Mutating a nanobody against a VRR-NUC domain protein

The target was a VRR-NUC domain-containing protein from Bacilli, and the sequence used may be only one domain of it. The binder was a nanobody, numbered here sequentially along its chain rather than by an antibody scheme. All structures and outcomes below were predicted by computation, and none was measured.

Target sequence: MAGPEKKVENQIKRYLDKLGAYYLKVHGSAFQPAGTPDILACVNGRFVAIEVKRANGGVVSELQKAKLKHIKNSGGVAIVARSVEDVSKMLKYENVV

Starting nanobody: EVQLQASGGGLVQPGGSLRLSCAASGIIVSDAIMSWYRQAPGKQREVVATIIENGYTKYQDSVEGRFTISRDMAKNTVYLQMNSLKPEDTAVYFCNAYVLLDTFEDYWGQGTQVTVSS

Structure prediction before any mutation:
Amino acid sequence: MAGPEKKVENQIKRYLDKLGAYYLKVHGSAFQPAGTPDILACVNGRFVAIEVKRANGGVVSELQKAKLKHIKNSGGVAIVARSVEDVSKMLKYENVV
Amino acid sequence: EVQLQASGGGLVQPGGSLRLSCAASGIIVSDAIMSWYRQAPGKQREVVATIIENGYTKYQDSVEGRFTISRDMAKNTVYLQMNSLKPEDTAVYFCNAYVLLDTFEDYWGQGTQVTVSS
């Protein structure tokens, strides 16, 4: 049975599929920087990084915040998402969709 | 209530053209991800063309350059212009809207048959 965060992640993946986006799920490893966002995507030519949290709660660590800020400052779209609606609203705000 | 009415299918010869129409009510087509799907006998339904809210389009590789998805905002209608039709394009074609109401939901039109044969 998928946990609450995995349920949100699956809904986000379905949305990205409907958009025709290329994306990958980042699985933690010793060779990846700590705080790497959960999903990295190319959506209509934009680099999009999504940190997925469950609908109620979930803490964004200081390291996760720093990575998201770096992505934003580099011209990407950085999203903390507790729902698929969070993703769609941010992509609309950024004129990606 | 969201309703999608697909039309424009028919029988054509290879190399021919058809234009499919999908008239929408209960939503505005620019508020949805609008797609055309097709299903050939014995095969799974597959997406052939998509137009997203801001007008950006995507195509299945096998139809790119031959098919064009578009929309007419005044008529609240989505089109699929199909040129250079091949026998392998024979399928039932379905219009789909993927739209945020309470949650993201799919709405499907009835299929329209496209048959390409000599």
């Amino acid at each position: 049975m998928a946990g609450p965060e995995k349920k949100v992640e699956n809904q986000i993946k379905r949305y990205l599929d409907k958009l025709g986006a290329y994306y990958l799920k980042v699985h933690g490893s010793a060779f990846q920087p700590a705080g790497t966002p959960d999903i990295l995507a190319c959506v209509n030519g934009r680099f999009v990084a999504i940190e997925v949290k469950r609908a109620n709660g979930g803490v964004v660590s200081e390291l996760q915040k720093a990575k998201l800020k770096h992505i934003k400052n580099s011209g990407g779209v950085a999203i903390v998402a507790r729902s698929v609606e969070d993703v769609s609203k941010m992509l609309k705000y950024e004129n990606v969709v | 209530e969201v309703q999608l009415q697909a039309s424009g299918g028919g029988l054509v010869q290879p190399g021919g053209s058809l234009r499919l129409s999908c008239a929408a009510s209960g939503i505005i087509v620019s508020d949805a991800i609008m797609s055309w799907y097709r299903q050939a006998p014995g095969k799974q339904r597959e997406v052939v063309a998509t137009i997203i809210e801001n007008g950006y389009t995507k195509y299945q590789d096998s139809v790119e350059g031959r098919f064009t998805i578009s929309r007419d905002m005044a008529k609240n209608t989505v089109y699929l212009q199909m040129n250079s039709l091949k026998p392998e394009d024979t399928a039932v074609y379905f219009c789909n809207a993927y739209v945020l109401l309470d949650t993201f939901e799919d709405y499907w039109g009835q299929g329209t048959q496209v048959t390409v044969s000599s």

The site on the target combined helical residues R14, Y15, K18, L19, V84, E85, S88 and K92 with loop residues G20, N44, N95, V96 and V97. It offered charged side chains alongside a nonpolar patch.

In the starting design, the binder's CDR1 laid I33 against target Y15, K18 and L19, and framework Y37 hydrogen-bonded to K18. CDR2 met the target's loops, L19 and K92, while CDR3 covered the helices. A script chose the mutations, all in the binder, and each trial was built on and compared with the incumbent, the best design up to that point.

Trial 1, F104->Y/D106->T, ranked worse than the starting design. In CDR3, F104 had rested against target Y15, V84 and S88, and D106 had formed salt bridges with target R14 and K18. Tyrosine added a hydroxyl and threonine removed a charge. The variant could not be placed reliably, so its own contacts were unknown.

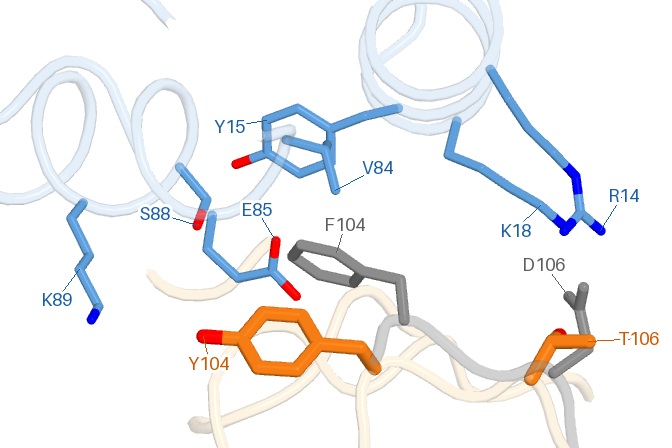
F104->Y/D106->T overlaid on the earlier pose near target R14, Y15, K18 and V84, with old side chains gray, new ones orange and target residues blue. Dashes in these pictures mark polar contacts in a single prediction; the text counts only contacts that most of the models share.

Trial 2 made I52->A/N54->S in CDR2, and predicted binding was weaker. I52 had leaned on target L19 and V97, while N54 touched V97 and hydrogen-bonded to the target backbone at V96. Shortening both may have removed too much contact, though no dependable pose emerged to show it.

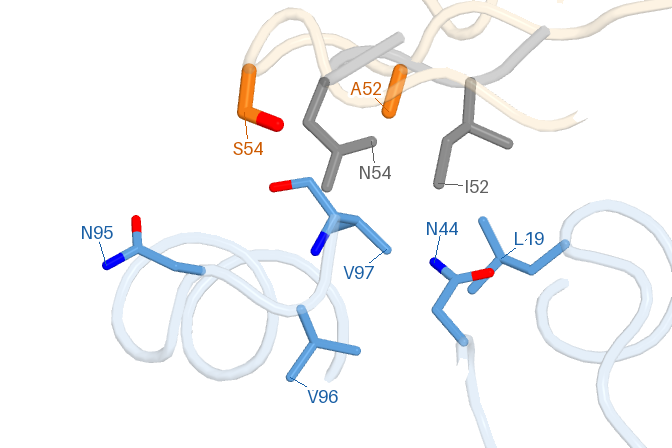
I52->A/N54->S beside target L19, V96 and V97.

In trial 3, I33->V/D106->Q ranked worse. Valine trimmed a carbon from the CDR1 side chain lying against target Y15, K18 and L19. Glutamine could hydrogen-bond but lacked the charge to pair with target R14 and K18. The binder's placement was uncertain, and either loss could have mattered.

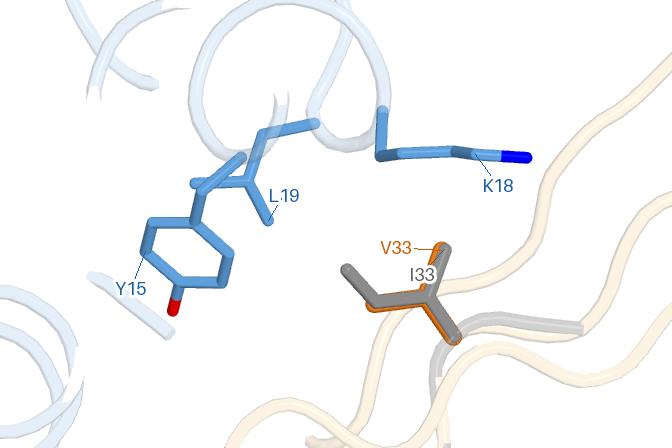
I33->V overlaid on the earlier pose near target Y15, K18 and L19.

Trial 4, L100->I/F104->Y, also ranked below the incumbent. CDR3 residue L100 had lain against target E85, and isoleucine kept its size while moving the branch toward the backbone. No trustworthy pose resulted. Tyrosine at 104 had now appeared in two weaker-ranked variants, but never alone.

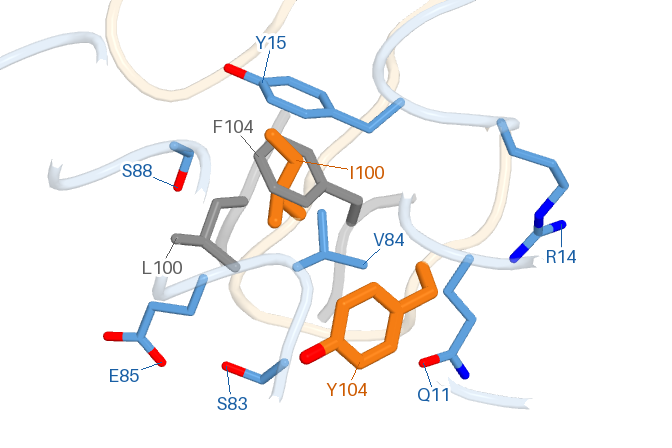
L100->I/F104->Y near target Y15, V84, E85 and S88.

With K58->Y/F104->W in trial 5, predicted binding weakened. K58 in CDR2 had hydrogen-bonded to the target backbone at G20. Replacing that flexible amine with a stiff ring, while enlarging the ring beside target Y15 and V84, may have spoiled the fit; the model found no convincing arrangement.

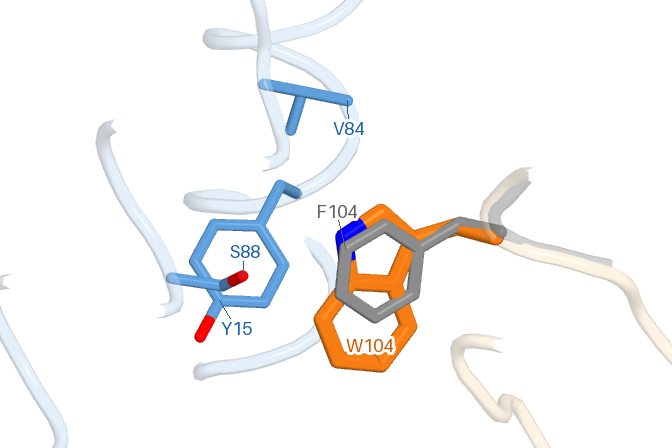
F104->W overlaid on the earlier pose near target Y15, V84 and S88.

Trial 6 combined I33->A/K58->R and ranked worse. Arginine preserved the charge near target G20, but alanine removed most of the side chain that had covered target Y15 and L19. Lost nonpolar contact was a plausible cause, unconfirmed because the pose was unreliable.

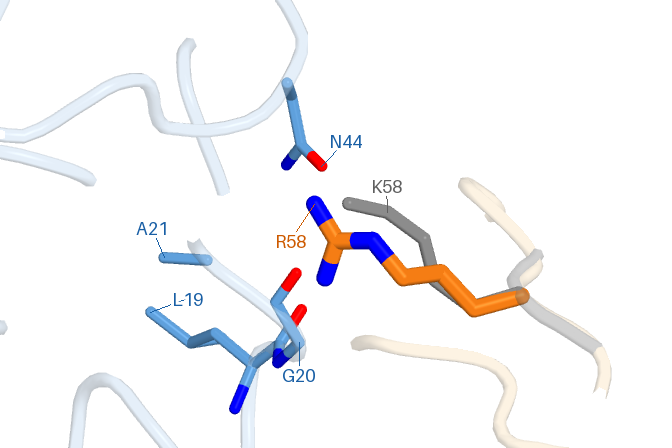
K58->R overlaid on the earlier pose near target L19, G20 and N44.

Trial 7, Y56->I, ranked better and became the incumbent. This CDR2 position lay against target N44 both before and after, so the contact did not require an aromatic ring. Nearby, binder K58 gave up its bond to target G20 and now bonded to the target's L19 backbone and N44. The smaller neighbor may have allowed that rearrangement, but the contacts did not clearly explain the gain.

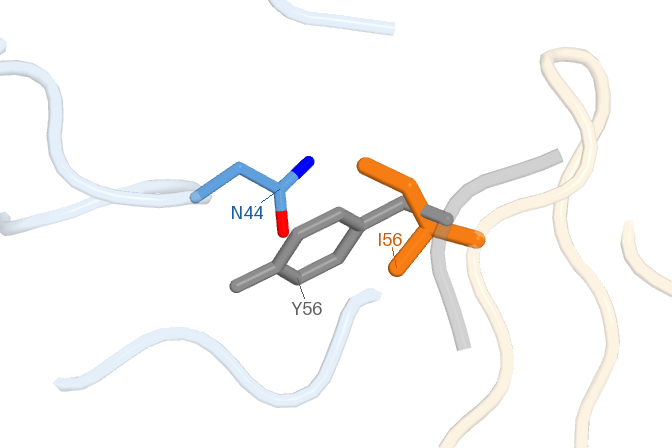
Y56->I beside target N44.

Trial 8, I33->W/K58->S, ranked far worse. Tryptophan was probably too bulky for the space beside target Y15, K18 and L19, and serine too short to keep the lysine's bonds to L19 and N44. Both remained inferences, since the complex was not predicted with confidence.

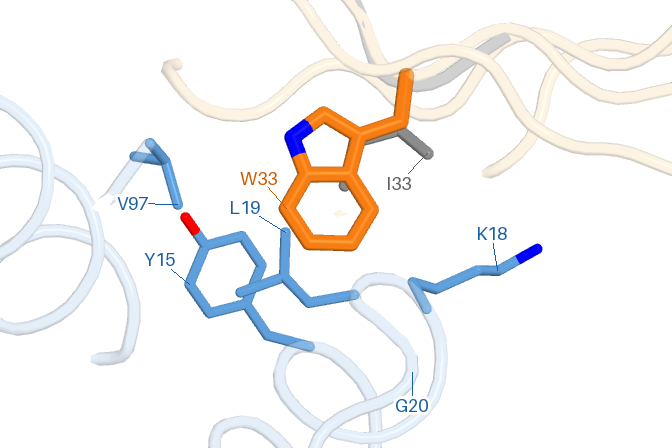
I33->W overlaid on the earlier pose near target Y15, K18 and L19.

Predicted binding was much weaker with I56->D/D106->S in trial 9. Aspartate put a charge where isoleucine had rested on target N44, and serine removed the charge facing target R14 and K18. The binder had no well-defined placement.

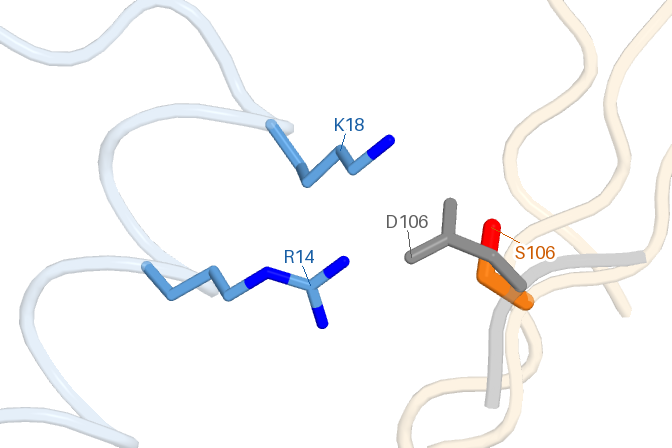
D106->S overlaid on the earlier pose near target R14 and K18.

In trial 10, I52->V ranked about the same, and the incumbent stayed. The shorter valine kept contact with target L19 but lost V97, while binder E53 settled against target K92. The loss and the gain may have offset each other.

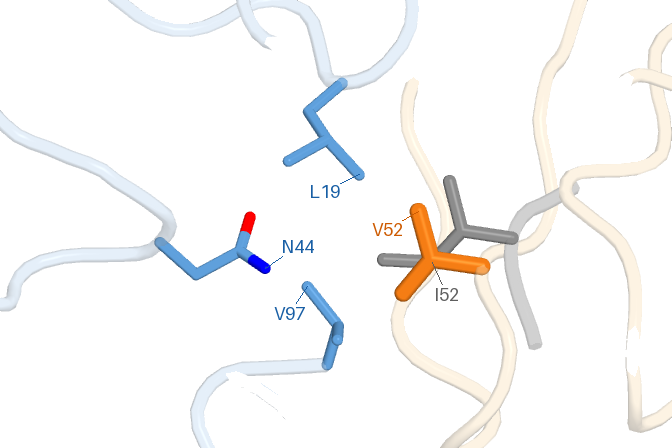
I52->V near target L19, N44 and V97.

Trial 11, D106->P, ranked far worse. Proline could not make the salt bridges to target R14 and K18, and no reliable pose remained. This single mutation showed that the position mattered, although proline also constrains the backbone, so loop shape may have contributed along with charge.

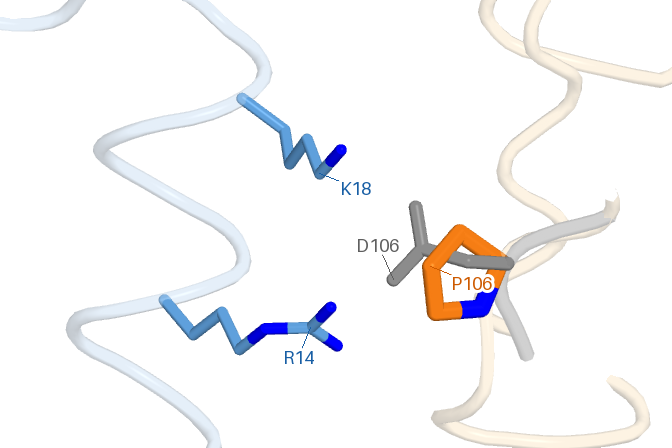
D106->P overlaid on the earlier pose near target R14 and K18.

Trial 12, E53->Q/N54->S, left predicted binding essentially unchanged and was not kept. In the incumbent, CDR2 residue E53 had no persistent contact, and glutamine only grazed target L19 and K92. Serine at 54 merely brushed target V97, where asparagine had sat more firmly. This tolerance suggested that I52->A was the costlier part of trial 2, though the background differed.

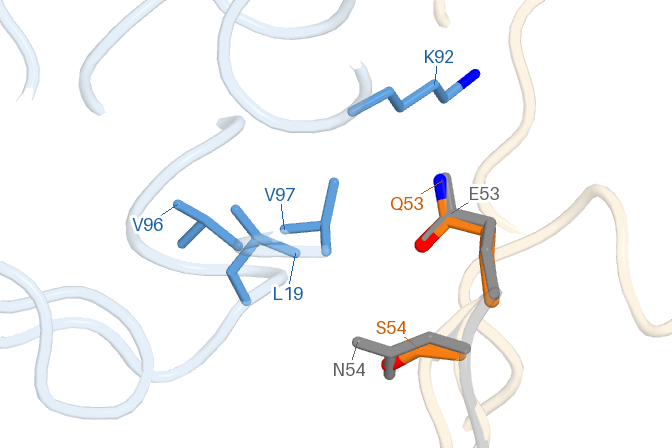
E53->Q/N54->S near target L19, K92 and V97.

Trial 13 introduced L100->S/T103->G in CDR3 and ranked better. Leucine had only lain against target E85; serine kept that contact and added a hydrogen bond, as suits a hydroxyl beside a carboxylate. T103 had made no steady contact, and glycine just reached E85, while binder F104 gained contact with it too. Glycine may have let the loop settle closer. Both mutations were carried forward, with the credit undivided.

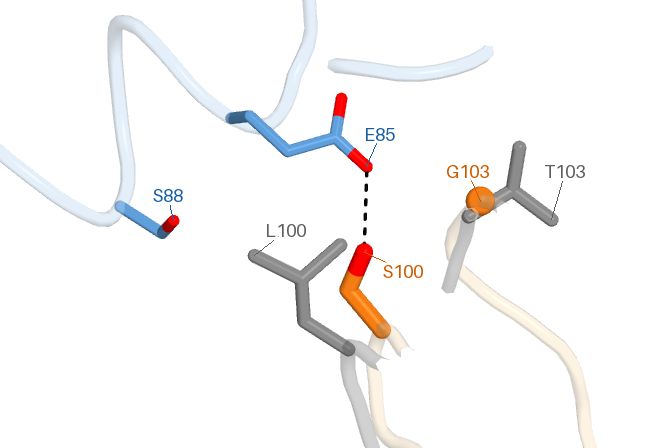
L100->S/T103->G beside target E85 and S88.

Trial 14, T50->W/I56->H, ranked far below the incumbent. T50 in CDR2 had only skimmed target K18, yet a light contact need not mean room for tryptophan. Histidine also placed a polar ring against target N44. Crowding was possible, but the pose was too uncertain to tell.

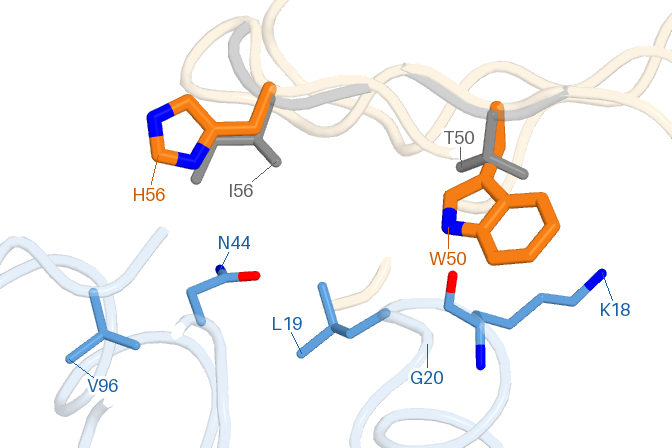
T50->W/I56->H overlaid on the earlier pose near target K18, L19 and N44.

With E53->P/N96->D in trial 15, predicted binding was stronger, and both mutations entered the incumbent. Binder N96 in CDR3 had been in marginal contact with target K18; aspartate, similar in shape but charged, formed a salt bridge with it. At 53, proline exchanged several glancing contacts for a firmer one with target K92 and may have stiffened CDR2. Either or both could have helped.

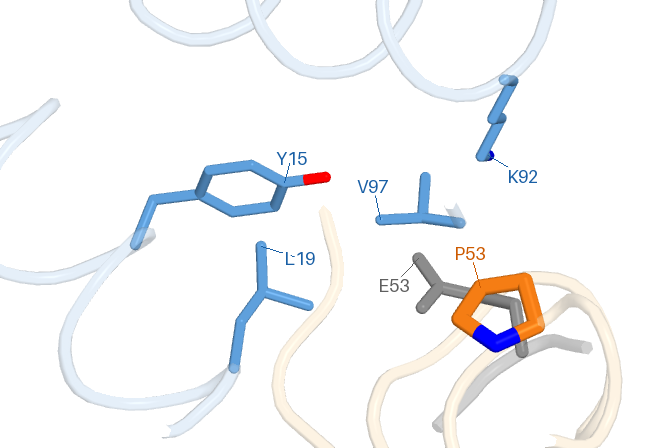
E53->P near target Y15, L19, K92 and V97.

Trial 16, I52->V/D102->G, ranked better and was adopted. This time valine retained both target L19 and V97, while CDR3 position 102 had no lasting contact before or after. The backbone of binder D31 gained a hydrogen bond to target K92, P53 reached V97, and K58 lost its bond to the L19 backbone. Since I52->V alone had been neutral, the gain may have come from the glycine or from valine's new surroundings.

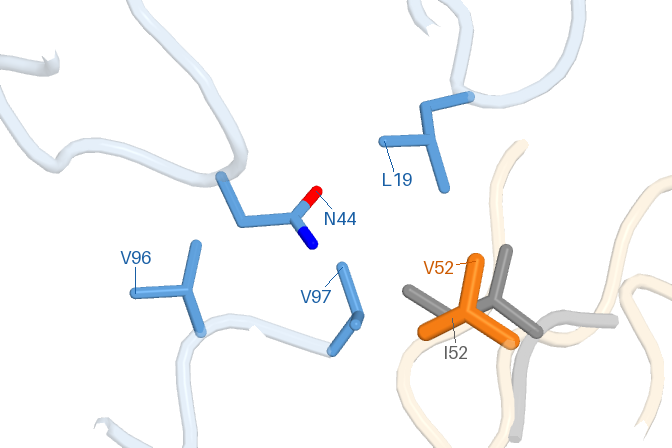
I52->V near target L19, V96 and V97.

Trial 17, D31->Y/F104->M, ranked far worse. Position 31 in CDR1 kept its bond to target K92, which depended on backbone atoms. Methionine still met target Y15 and V84 and made a backbone hydrogen bond to E85, but lost the ring's packing against E85 and S88. Binder I33 also lost target K18, and V52 lost L19, suggesting a loosening across the interface.

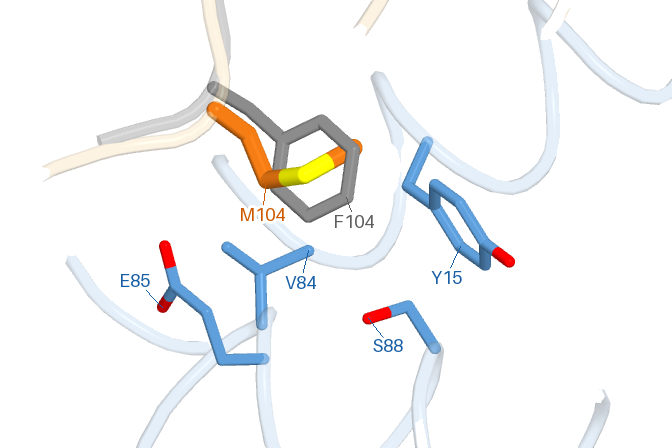
F104->M beside target Y15, V84, E85 and S88.

For I33->T/Y98->R in trial 18, predicted binding was far weaker. Threonine brought a hydroxyl to target Y15 and L19. Y98 in CDR3 had lain along target R14, Y15 and K18, so arginine put a positive charge beside two others. Repulsion was a reasonable guess, with no credible pose to check it against.

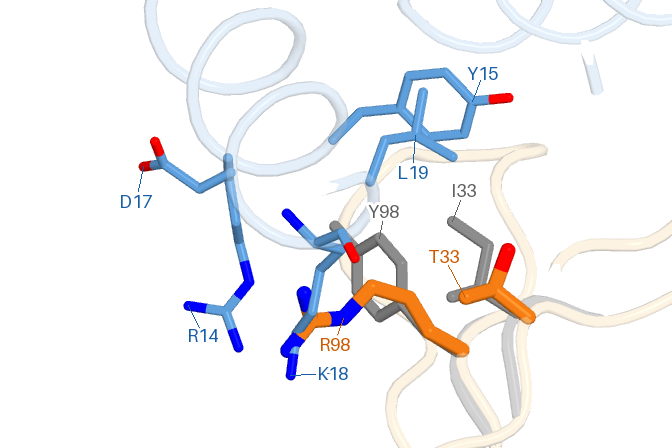
I33->T/Y98->R overlaid on the earlier pose near target R14, Y15, K18 and L19.

Trial 19, S100->G/F104->L, ranked far worse. Glycine gave up serine's hydrogen bond and contact with target E85, and leucine reached target Y15 and V84 but not E85 or S88. Binder I33, V52 and P53 also lost target K18, L19 and K92, respectively. The resemblance to trial 17 suggested that the ring at 104 helped seat the whole binder.

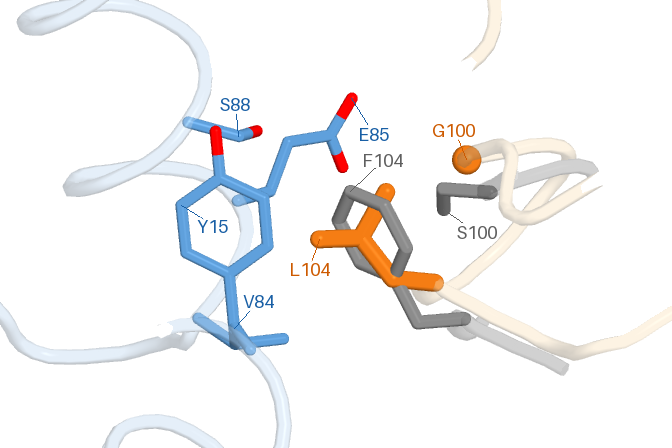
S100->G/F104->L near target Y15, V84, E85 and S88.

The best design overall came from trial 16 and carried I52->V/E53->P/Y56->I/N96->D/L100->S/D102->G/T103->G. It ranked far better than the start, with a confidently predicted interface.

Final nanobody: EVQLQASGGGLVQPGGSLRLSCAASGIIVSDAIMSWYRQAPGKQREVVATIVPNGITKYQDSVEGRFTISRDMAKNTVYLQMNSLKPEDTAVYFCDAYVSLGGFEDYWGQGTQVTVSS

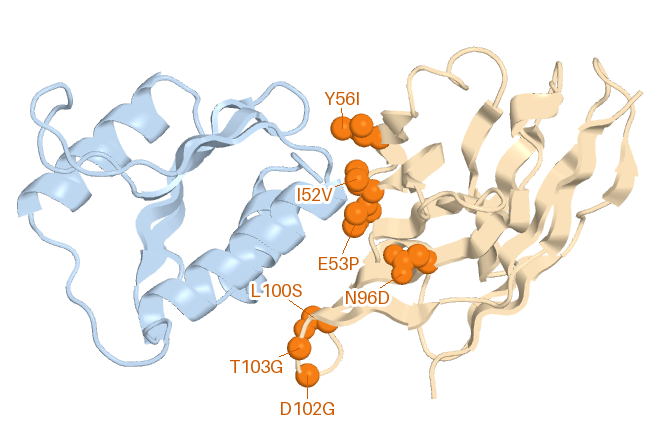
The final complex, with the target pale blue, the binder pale orange and side chains that differ from the start as orange spheres.

Against this target, the predictions favored acidic residues at binder positions 106 and 96, facing target R14 and K18, with Y37 also bonding to K18. They favored a medium nonpolar side chain at 33 and aromatic rings at 98 and 104 around target Y15, with phenylalanine at 104 extending to V84, E85 and S88. A small hydrogen-bond donor at 100 suited target E85, accompanied by glycines at 102 and 103. In CDR2, the preferred designs had valine or isoleucine at 52 against target L19 and V97, proline at 53 against K92, and isoleucine at 56 with lysine at 58 beside N44.

The predictions argued against removing the acid at 106, replacing I33 or F104, putting tryptophan at 50, or bringing positive charge to 98. Most of that evidence came from paired mutations, so it applied more firmly to the combinations than to any one residue.